# Swap by swap through a minibinder for ParE

The target was the plasmid stabilization system protein ParE from Eubacteriales.

Target sequence: MDFDYKVFVTDDAEADLDRFIKYLIEVKMNKQAARNVLDDYDATIERLSIVAGSLKLVDDEDLANLGYRKIRFMKHRYFLLYRVEDDTAIVDAIFHDLQDYENVFKEQHDIH

Starting binder: STKPLHLLVALLNNTDKLKAGETPESIAEMRKAAKDFGLNDEEIDKTVYEVLKGVKNGEETFDIVKKLLKALPALEPVREKFEKQFN

Folding the sequences together gives this model.
Amino acid sequence: MDFDYKVFVTDDAEADLDRFIKYLIEVKMNKQAARNVLDDYDATIERLSIVAGSLKLVDDEDLANLGYRKIRFMKHRYFLLYRVEDDTAIVDAIFHDLQDYENVFKEQHDIH
Amino acid sequence: STKPLHLLVALLNNTDKLKAGETPESIAEMRKAAKDFGLNDEEIDKTVYEVLKGVKNGEETFDIVKKLLKALPALEPVREKFEKQFN
């Protein structure tokens, strides 16, 4: 079990983060909450760089077979959906806990 | 990287805080976020100056930040993020 990972965040995952931040600023009218979520994201990325290989695979069979794991934010109801290749944790998406992430991600990535 | 998004949110949030009178803390947070983004001291000073000027002139937060992002070439990635998010 490796304890130090490079973290690579895909363009899709950055777009997910952008959408959540936009929502907090424009819909919730709460720039401080947006700042707090970004801080939590940064802390979660740091934690992922240490523990990526130690976290369990997701429950969904198709995504688990592709190597997907998730890591939850420390103070907010978001998580990173990621996989490990060699010494790199690859973050492919960010979801809110209430989203149907298995079906959304499979549709977005044409997973059968 | 989140650096452009982080600076954008810091500028918006701390401009609101400056309007509300939280001056020493808001300046410190903007300076830190700008430094973390990679601005040099001169660019950081200009960033703070443009925000303070806009607040003194009674300008709206989004207009202050939009004008600032156009005035500093080093902030182009932040300006692009602003336009994508809020335009």
């Amino acid at each position: 079990m490796d304890f130090d990972y490079k973290v690579f965040v895909t363009d899709d995952a950055e777009a997910d983060l952008d959408r959540f931040i936009k929502y907090l600023i424009e819909v919730k009218m709460n720039k401080q909450a947006a700042r707090n979520v970004l801080d939590d994201y940064d802390a979660t990325i740091e934690r992922l760089s240490i523990v990526a290989g130690s976290l369990k695979l997701v429950d969904d069979e198709d995504l688990a077979n592709l190597g997907y794991r998730k890591i939850r934010f420390m103070k907010h109801r978001y998580f990173l959906l990621y996989r490990v290749e060699d010494d790199t944790a690859i973050v492919d998406a960010i979801f809110h806990d209430l989203q149907d992430y298995e079906n959304v991600f499979k549709e977005q990535h044409d997973i059968h | 990287s989140t650096k452009p998004l982080h600076l954008l949110v810091a500028l918006l949030n701390n401009t609101d805080k400056l309007k509300a009178g939280e001056t020493p803390e808001s300046i410190a947070e903007m300076r830190k976020a700008a430094k973390d983004f990679g601005l040099n001291d001169e660019e950081i000073d200009k960033t703070v100056y443009e925000v303070l000027k806009g607040v003194k002139n009674g300008e709206e937060t989004f207009d202050i930040v939009k004008k600032l992002l156009k005035a500093l070439p080093a902030l182009e990635p932040v300006r692009e993020k602003f336009e994508k998010q809020f335009n």

All structures and effects here are computer predictions, and none has been checked at the bench.

## E29K and F86M

In the starting binder, E29 in helix 2 formed a salt bridge with ParE's R35, and F86 in helix 5 lay against the target's I25 and E26. The predicted outcome of E29K with F86M was a loss of binding, so the baseline stayed.

The variant could not be placed reliably on the target. Lysine would face R35 with a like charge, a plausible cause, though the swaps weren't tested separately.

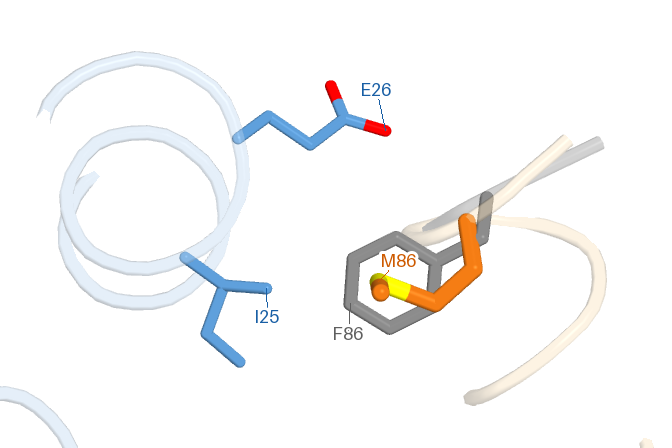
F86M by target I25 and E26, with the variant overlaid on the earlier pose (old side chain gray, new orange, target residues blue). Throughout, dashed lines are the polar contacts of just the one model drawn; the description keeps to bonds found in a majority of the models.

## N13H and Q85W

Binder N13 in helix 1 touched ParE's K31 and hydrogen-bonded to Q32, while Q85 in helix 5 bonded to the target backbone at D18 and, through its own backbone, to K22. With N13H and Q85W in the binder, predicted affinity rose, and this became the baseline.

H13 rested against Q32 and R35. W85 hydrogen-bonded to D18, kept the K22 bond and spread over I21 and I25. Broader packing may have outweighed the lost polar contacts, but neither swap can claim the credit alone.

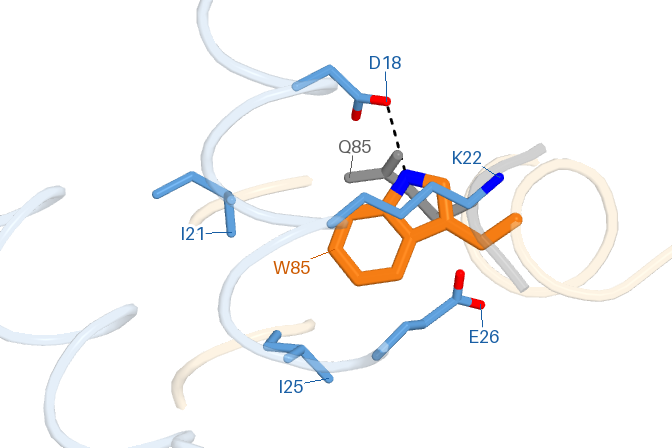
Q85W among target D18, I21, K22, I25 and E26.

## H6V and T61E

Binder H6 in helix 1 leaned on ParE's L38 and hydrogen-bonded to D42; T61 in helix 4 only grazed the target's K31. As a result of H6V and T61E, much of the predicted affinity was lost.

No dependable binding mode emerged. Valine cannot hydrogen-bond through its side chain, so losing the D42 link may have mattered, though T61E could also have contributed.

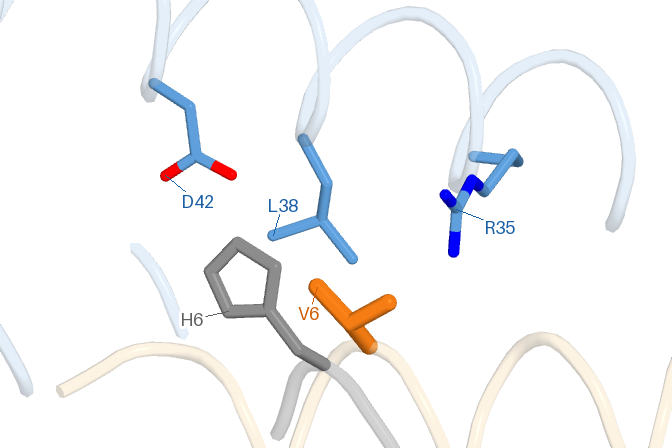
H6V near target R35, L38 and D42.

## L5A and F62A

The binder's L5 in helix 1 nestled among ParE's L17, I21 and L38, and F62 in helix 4 met the target's I25 and K31. The L5A/F62A form was predicted to grip far less tightly.

Its position on the target was uncertain. Both swaps strip away hydrophobic bulk, probably leaving that greasy patch poorly covered and perhaps loosening the binder's own fold.

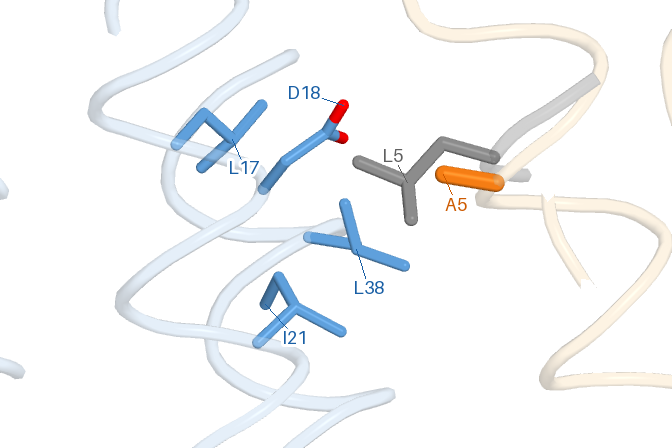
L5A with target L17, D18, I21 and L38.

## H6R and V9T

Alongside H6 and its contacts with ParE's L38 and D42, binder V9 sat against the target's A34, R35 and L38. The computed outcome of H6R with V9T was a large loss of binding.

There was no trustworthy complex to inspect. Threonine is about valine's size but puts a hydroxyl into a largely nonpolar spot, and arginine might be too long for its site despite the nearby acids. Either could be responsible.

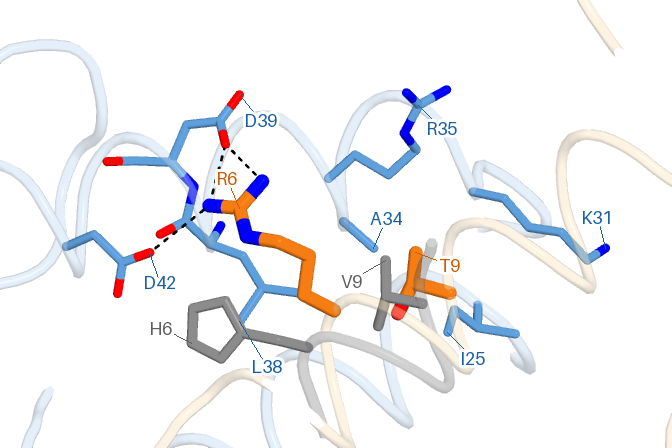
V9T and H6R with target I25, K31, A34, R35, L38, D39 and D42.

## W85L

Binder W85 covered ParE's D18, I21, K22 and I25 and hydrogen-bonded to D18. When W85L went in alone, predicted affinity held about level, and the baseline kept its tryptophan.

L85 still touched D18 and K22 and retained the backbone bond to K22, while binder F86 picked up contact with I25. The big ring and its hydrogen bond were apparently dispensable.

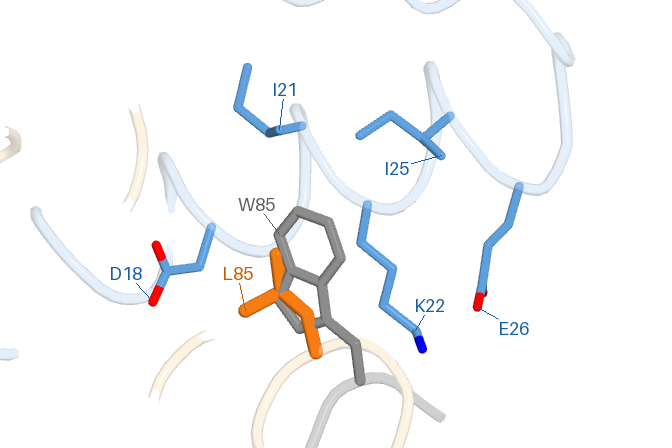
W85L beside target D18, I21, K22, I25 and E26.

## E29Q and F86A

Binder E29 was paired with ParE's R35, and F86 lay against the target's E26. With E29Q and F86A, predicted affinity was neither gained nor lost to any real degree, so neither was kept.

Q29 replaced the salt bridge with a hydrogen bond to R35, and A86 made no lasting contact. Neither the charge nor the ring seemed essential in this background, which makes charge reversal the likelier problem in the earlier E29K/F86M variant.

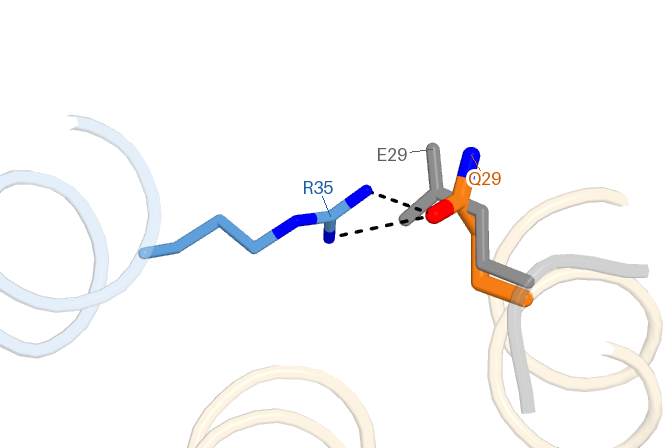
E29Q next to target R35.

## L5Y and W85N

Binder L5 occupied ParE's L17/I21/L38 patch, and W85 spanned the target from D18 to I25. The L5Y/W85N form was modelled as holding on much less tightly.

It found no convincing placement. Tyrosine may be too large and polar for the leucine site, while asparagine offers little nonpolar surface and favors helices less. Both variants that altered L5 did badly, though each carried a second swap.

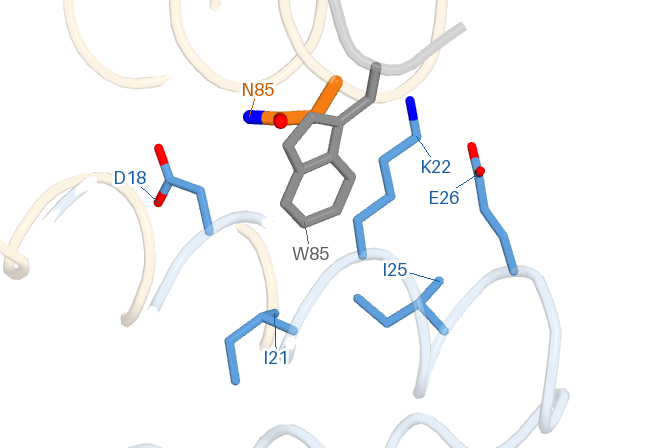
W85N near target D18, I21, K22, I25 and E26.

## H13M and W85L

Binder H13 touched ParE's Q32 and R35, while W85 still lay over the target's D18, I21, K22 and I25. The predicted outcome of H13M with W85L was a large gain in binding, and both entered the baseline.

M13 reached K31 as well as Q32 and R35. L85 kept contact with D18 and the backbone bond to K22, and binder T2 regained a hydrogen bond to the target's D42. Since W85L alone had changed little, methionine probably drove the gain, possibly helped by the pairing. Its flexible, nonpolar side chain can lie along the hydrocarbon stems of lysine, glutamine and arginine.

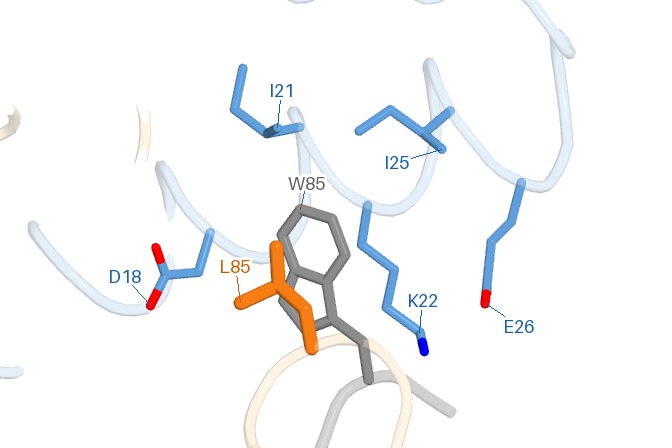
W85L with target D18, I21, K22, I25 and E26.

## V9I and F86M

Binder V9 fitted against ParE's A34, R35 and L38, and F86 against the target's I25 and E26. Putting in V9I and F86M made predicted affinity fall.

M86 kept the same partners, but I9 lost L38, and binder K17 ended up near the similarly charged R35. The extra methyl group may have nudged helix 1 out of a snug fit, although F86M can't be cleared.

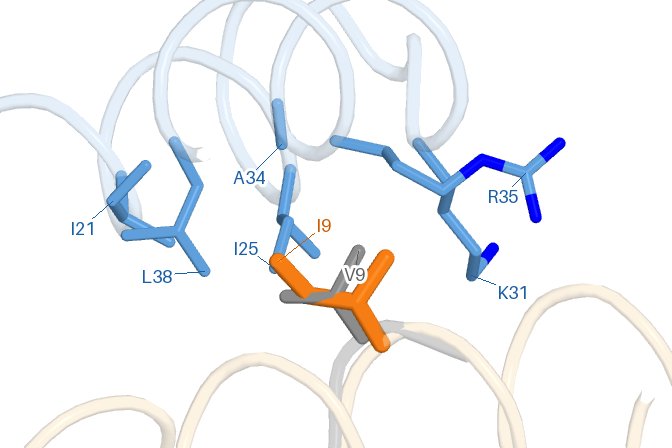
V9I with target I21, I25, K31, A34, R35 and L38.

## F62G and K81E

Binder F62 now only brushed ParE's I25 and K31, whereas K81 in helix 5 formed salt bridges with the target's E14 and D18. F62G and K81E together cost a great deal of predicted affinity.

G62 made no persistent contact, and E81 put negative charge beside D18. Binder K84 bridged to D18 instead, without rescuing the variant. Repulsion is a likely factor, but glycine could also have destabilized helix 4.

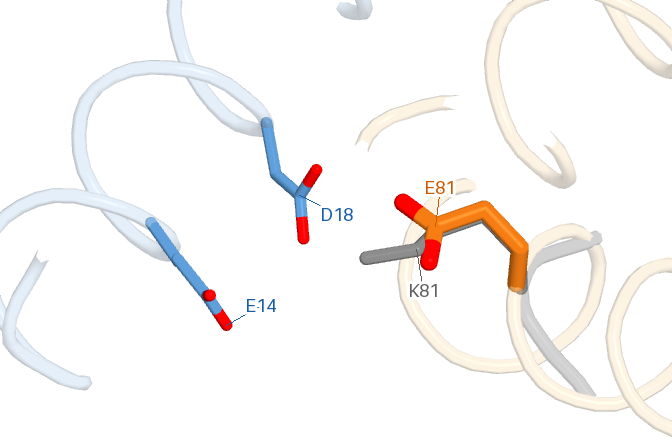
K81E facing target E14 and D18.

## H6Q

Binder H6 rested on ParE's L38 and D39 and hydrogen-bonded to D42. The H6Q form was predicted to grip less tightly.

Q6 kept L38 and hydrogen-bonded to both D39 and D42, but no longer packed against D39. This single swap suggests that the histidine ring's fit mattered more than extra hydrogen bonding, which has to compete with water.

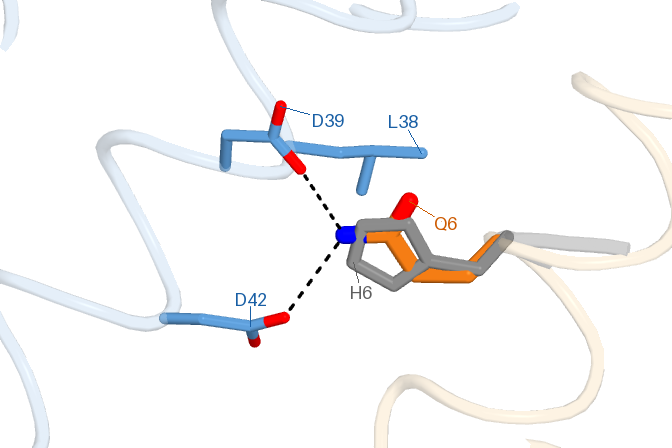
H6Q with target L38, D39 and D42.

## L52K

Binder L52 in helix 3 had no regular contact with ParE. The computed outcome of L52K was a gain in binding, and it joined the baseline.

K52 didn't engage the target either. Elsewhere, binder K84 formed a salt bridge with the target's D18, and L85 settled against K22. The effect was presumably indirect, and the contacts don't really explain it: that K84 bridge had also appeared in weaker variants.

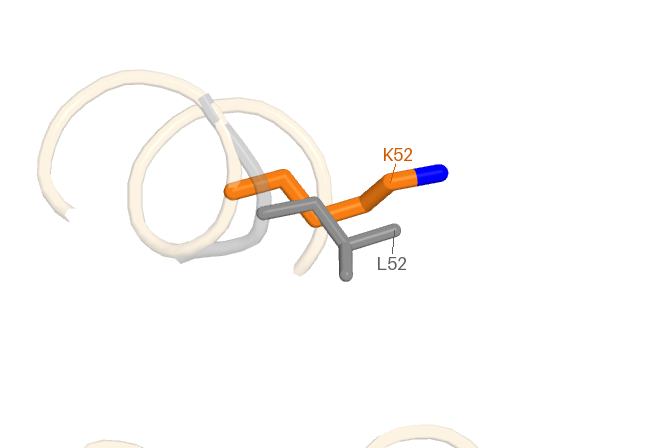
L52K, with no target residue near enough to show.

## T2A and F86W

Binder T2, at the start of helix 1, touched ParE's Y41 and hydrogen-bonded to D42; F86 lay on the target's I25 and E26. With T2A and F86W installed, predicted affinity dropped.

A2 kept Y41 but lost the D42 bond. W86 retained both partners and added a hydrogen bond to E26. Losing threonine's hydroxyl may have been the cost, though the bulkier ring could share the blame.

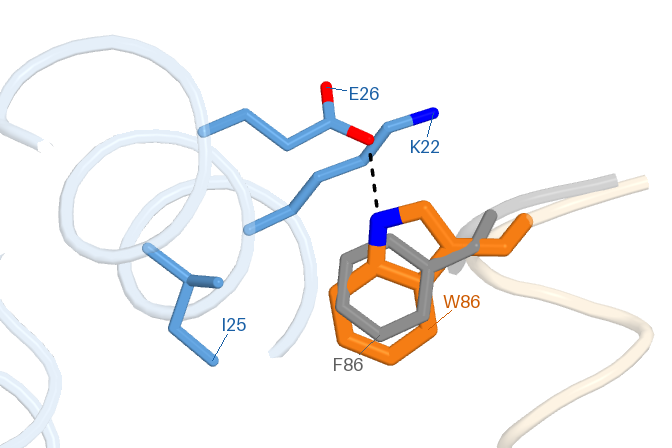
F86W by target K22, I25 and E26.

## M13N and F86R

Binder M13 stretched along ParE's K31, Q32 and R35, while F86 covered the target's I25 and E26. As a result of M13N and F86R, predicted affinity was sharply reduced.

N13 recovered its original hydrogen bonds to Q32 but gave up R35. R86 made a salt bridge with E26 and left I25, and the binder's K84 bridge to D18 disappeared. Both swaps traded nonpolar packing for polar contacts, apparently a poor exchange here.

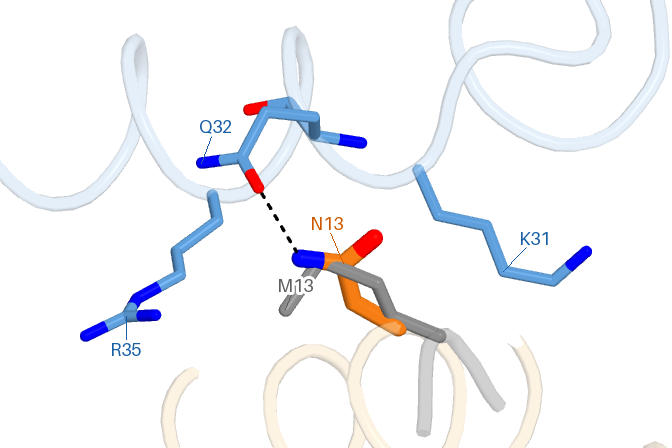
M13N with target K31, Q32 and R35.

## T2Y and K81Y

Binder T2 contacted ParE's Y41 and D42, and K81 bridged to the target's E14 and D18. The T2Y/K81Y form was expected to have a far looser grip.

Y2 scarcely reached D42 and lost Y41. Y81 touched and hydrogen-bonded to D18, but could not form salt bridges. The loss could reflect excess bulk at position 2, missing charge at 81, or both.

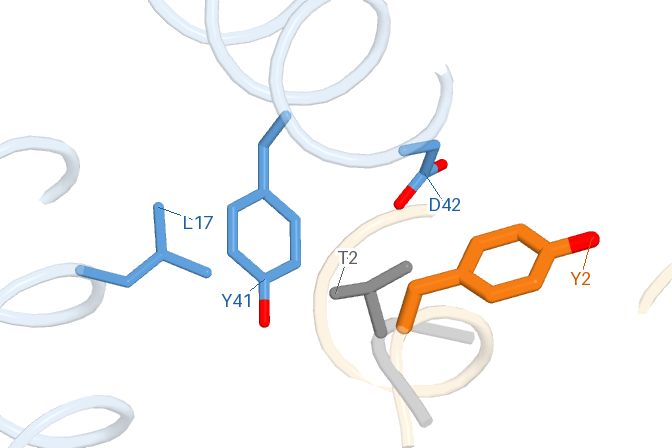
T2Y near target L17, Y41 and D42.

## H6Q and M13K

Binder H6 met ParE's L38, D39 and D42, and M13 lay along the target's K31, Q32 and R35. The predicted outcome of H6Q with M13K was a major loss of binding.

Q6 had no stable contact, and K13 paired with D42, well away from methionine's site, implying that the binder had shifted. H6Q had already hurt alone, and lysine was probably also repelled by K31 and R35.

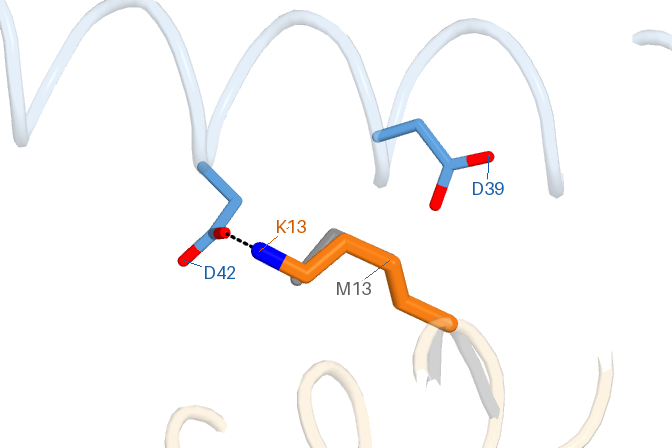
M13K with target D39 and D42, with the old binder overlaid on the new pose.

## The final design and what ParE wants

The best design was the L52K variant, which differed from the start by N13M, L52K and Q85L. Its predicted binding was far better than the starting binder's, with a confidently modelled interface.

Final binder: STKPLHLLVALLMNTDKLKAGETPESIAEMRKAAKDFGLNDEEIDKTVYEVKKGVKNGEETFDIVKKLLKALPALEPVREKFEKLFN

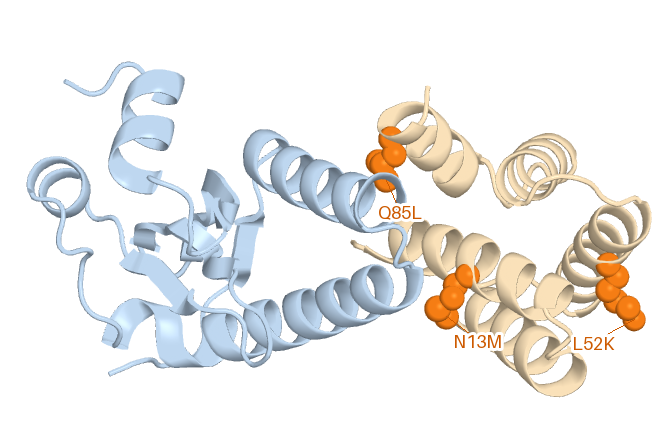
The final complex, with ParE pale blue, the binder pale orange and side chains changed from the start as orange spheres.

The predictions favored a closely fitted, largely nonpolar face on binder helix 1: leucine at 5 for ParE's L17, I21 and L38, valine at 9 for A34, R35 and L38, and methionine at 13 along K31, Q32 and R35. They also favored a small hydrogen-bonding threonine at 2 and histidine at 6, both reaching the target's D42. Binder L12 and D16 met the target's K31 but were never varied.

On binder helix 5, they favored positive charge at 81 for ParE's E14 and D18, supported by K84, and leucine at 85 against D18 and K22. Phenylalanine stayed at 86, although alanine there was tolerated together with a neutral glutamine at 29. Lysine at 52 helped from outside the interface.

The things to avoid, with the caveat that most came from paired swaps, were positive charge facing the target's K31 and R35, negative charge facing D18, changes in size or polarity at binder positions 5 and 9, and giving up good packing for extra hydrogen bonds.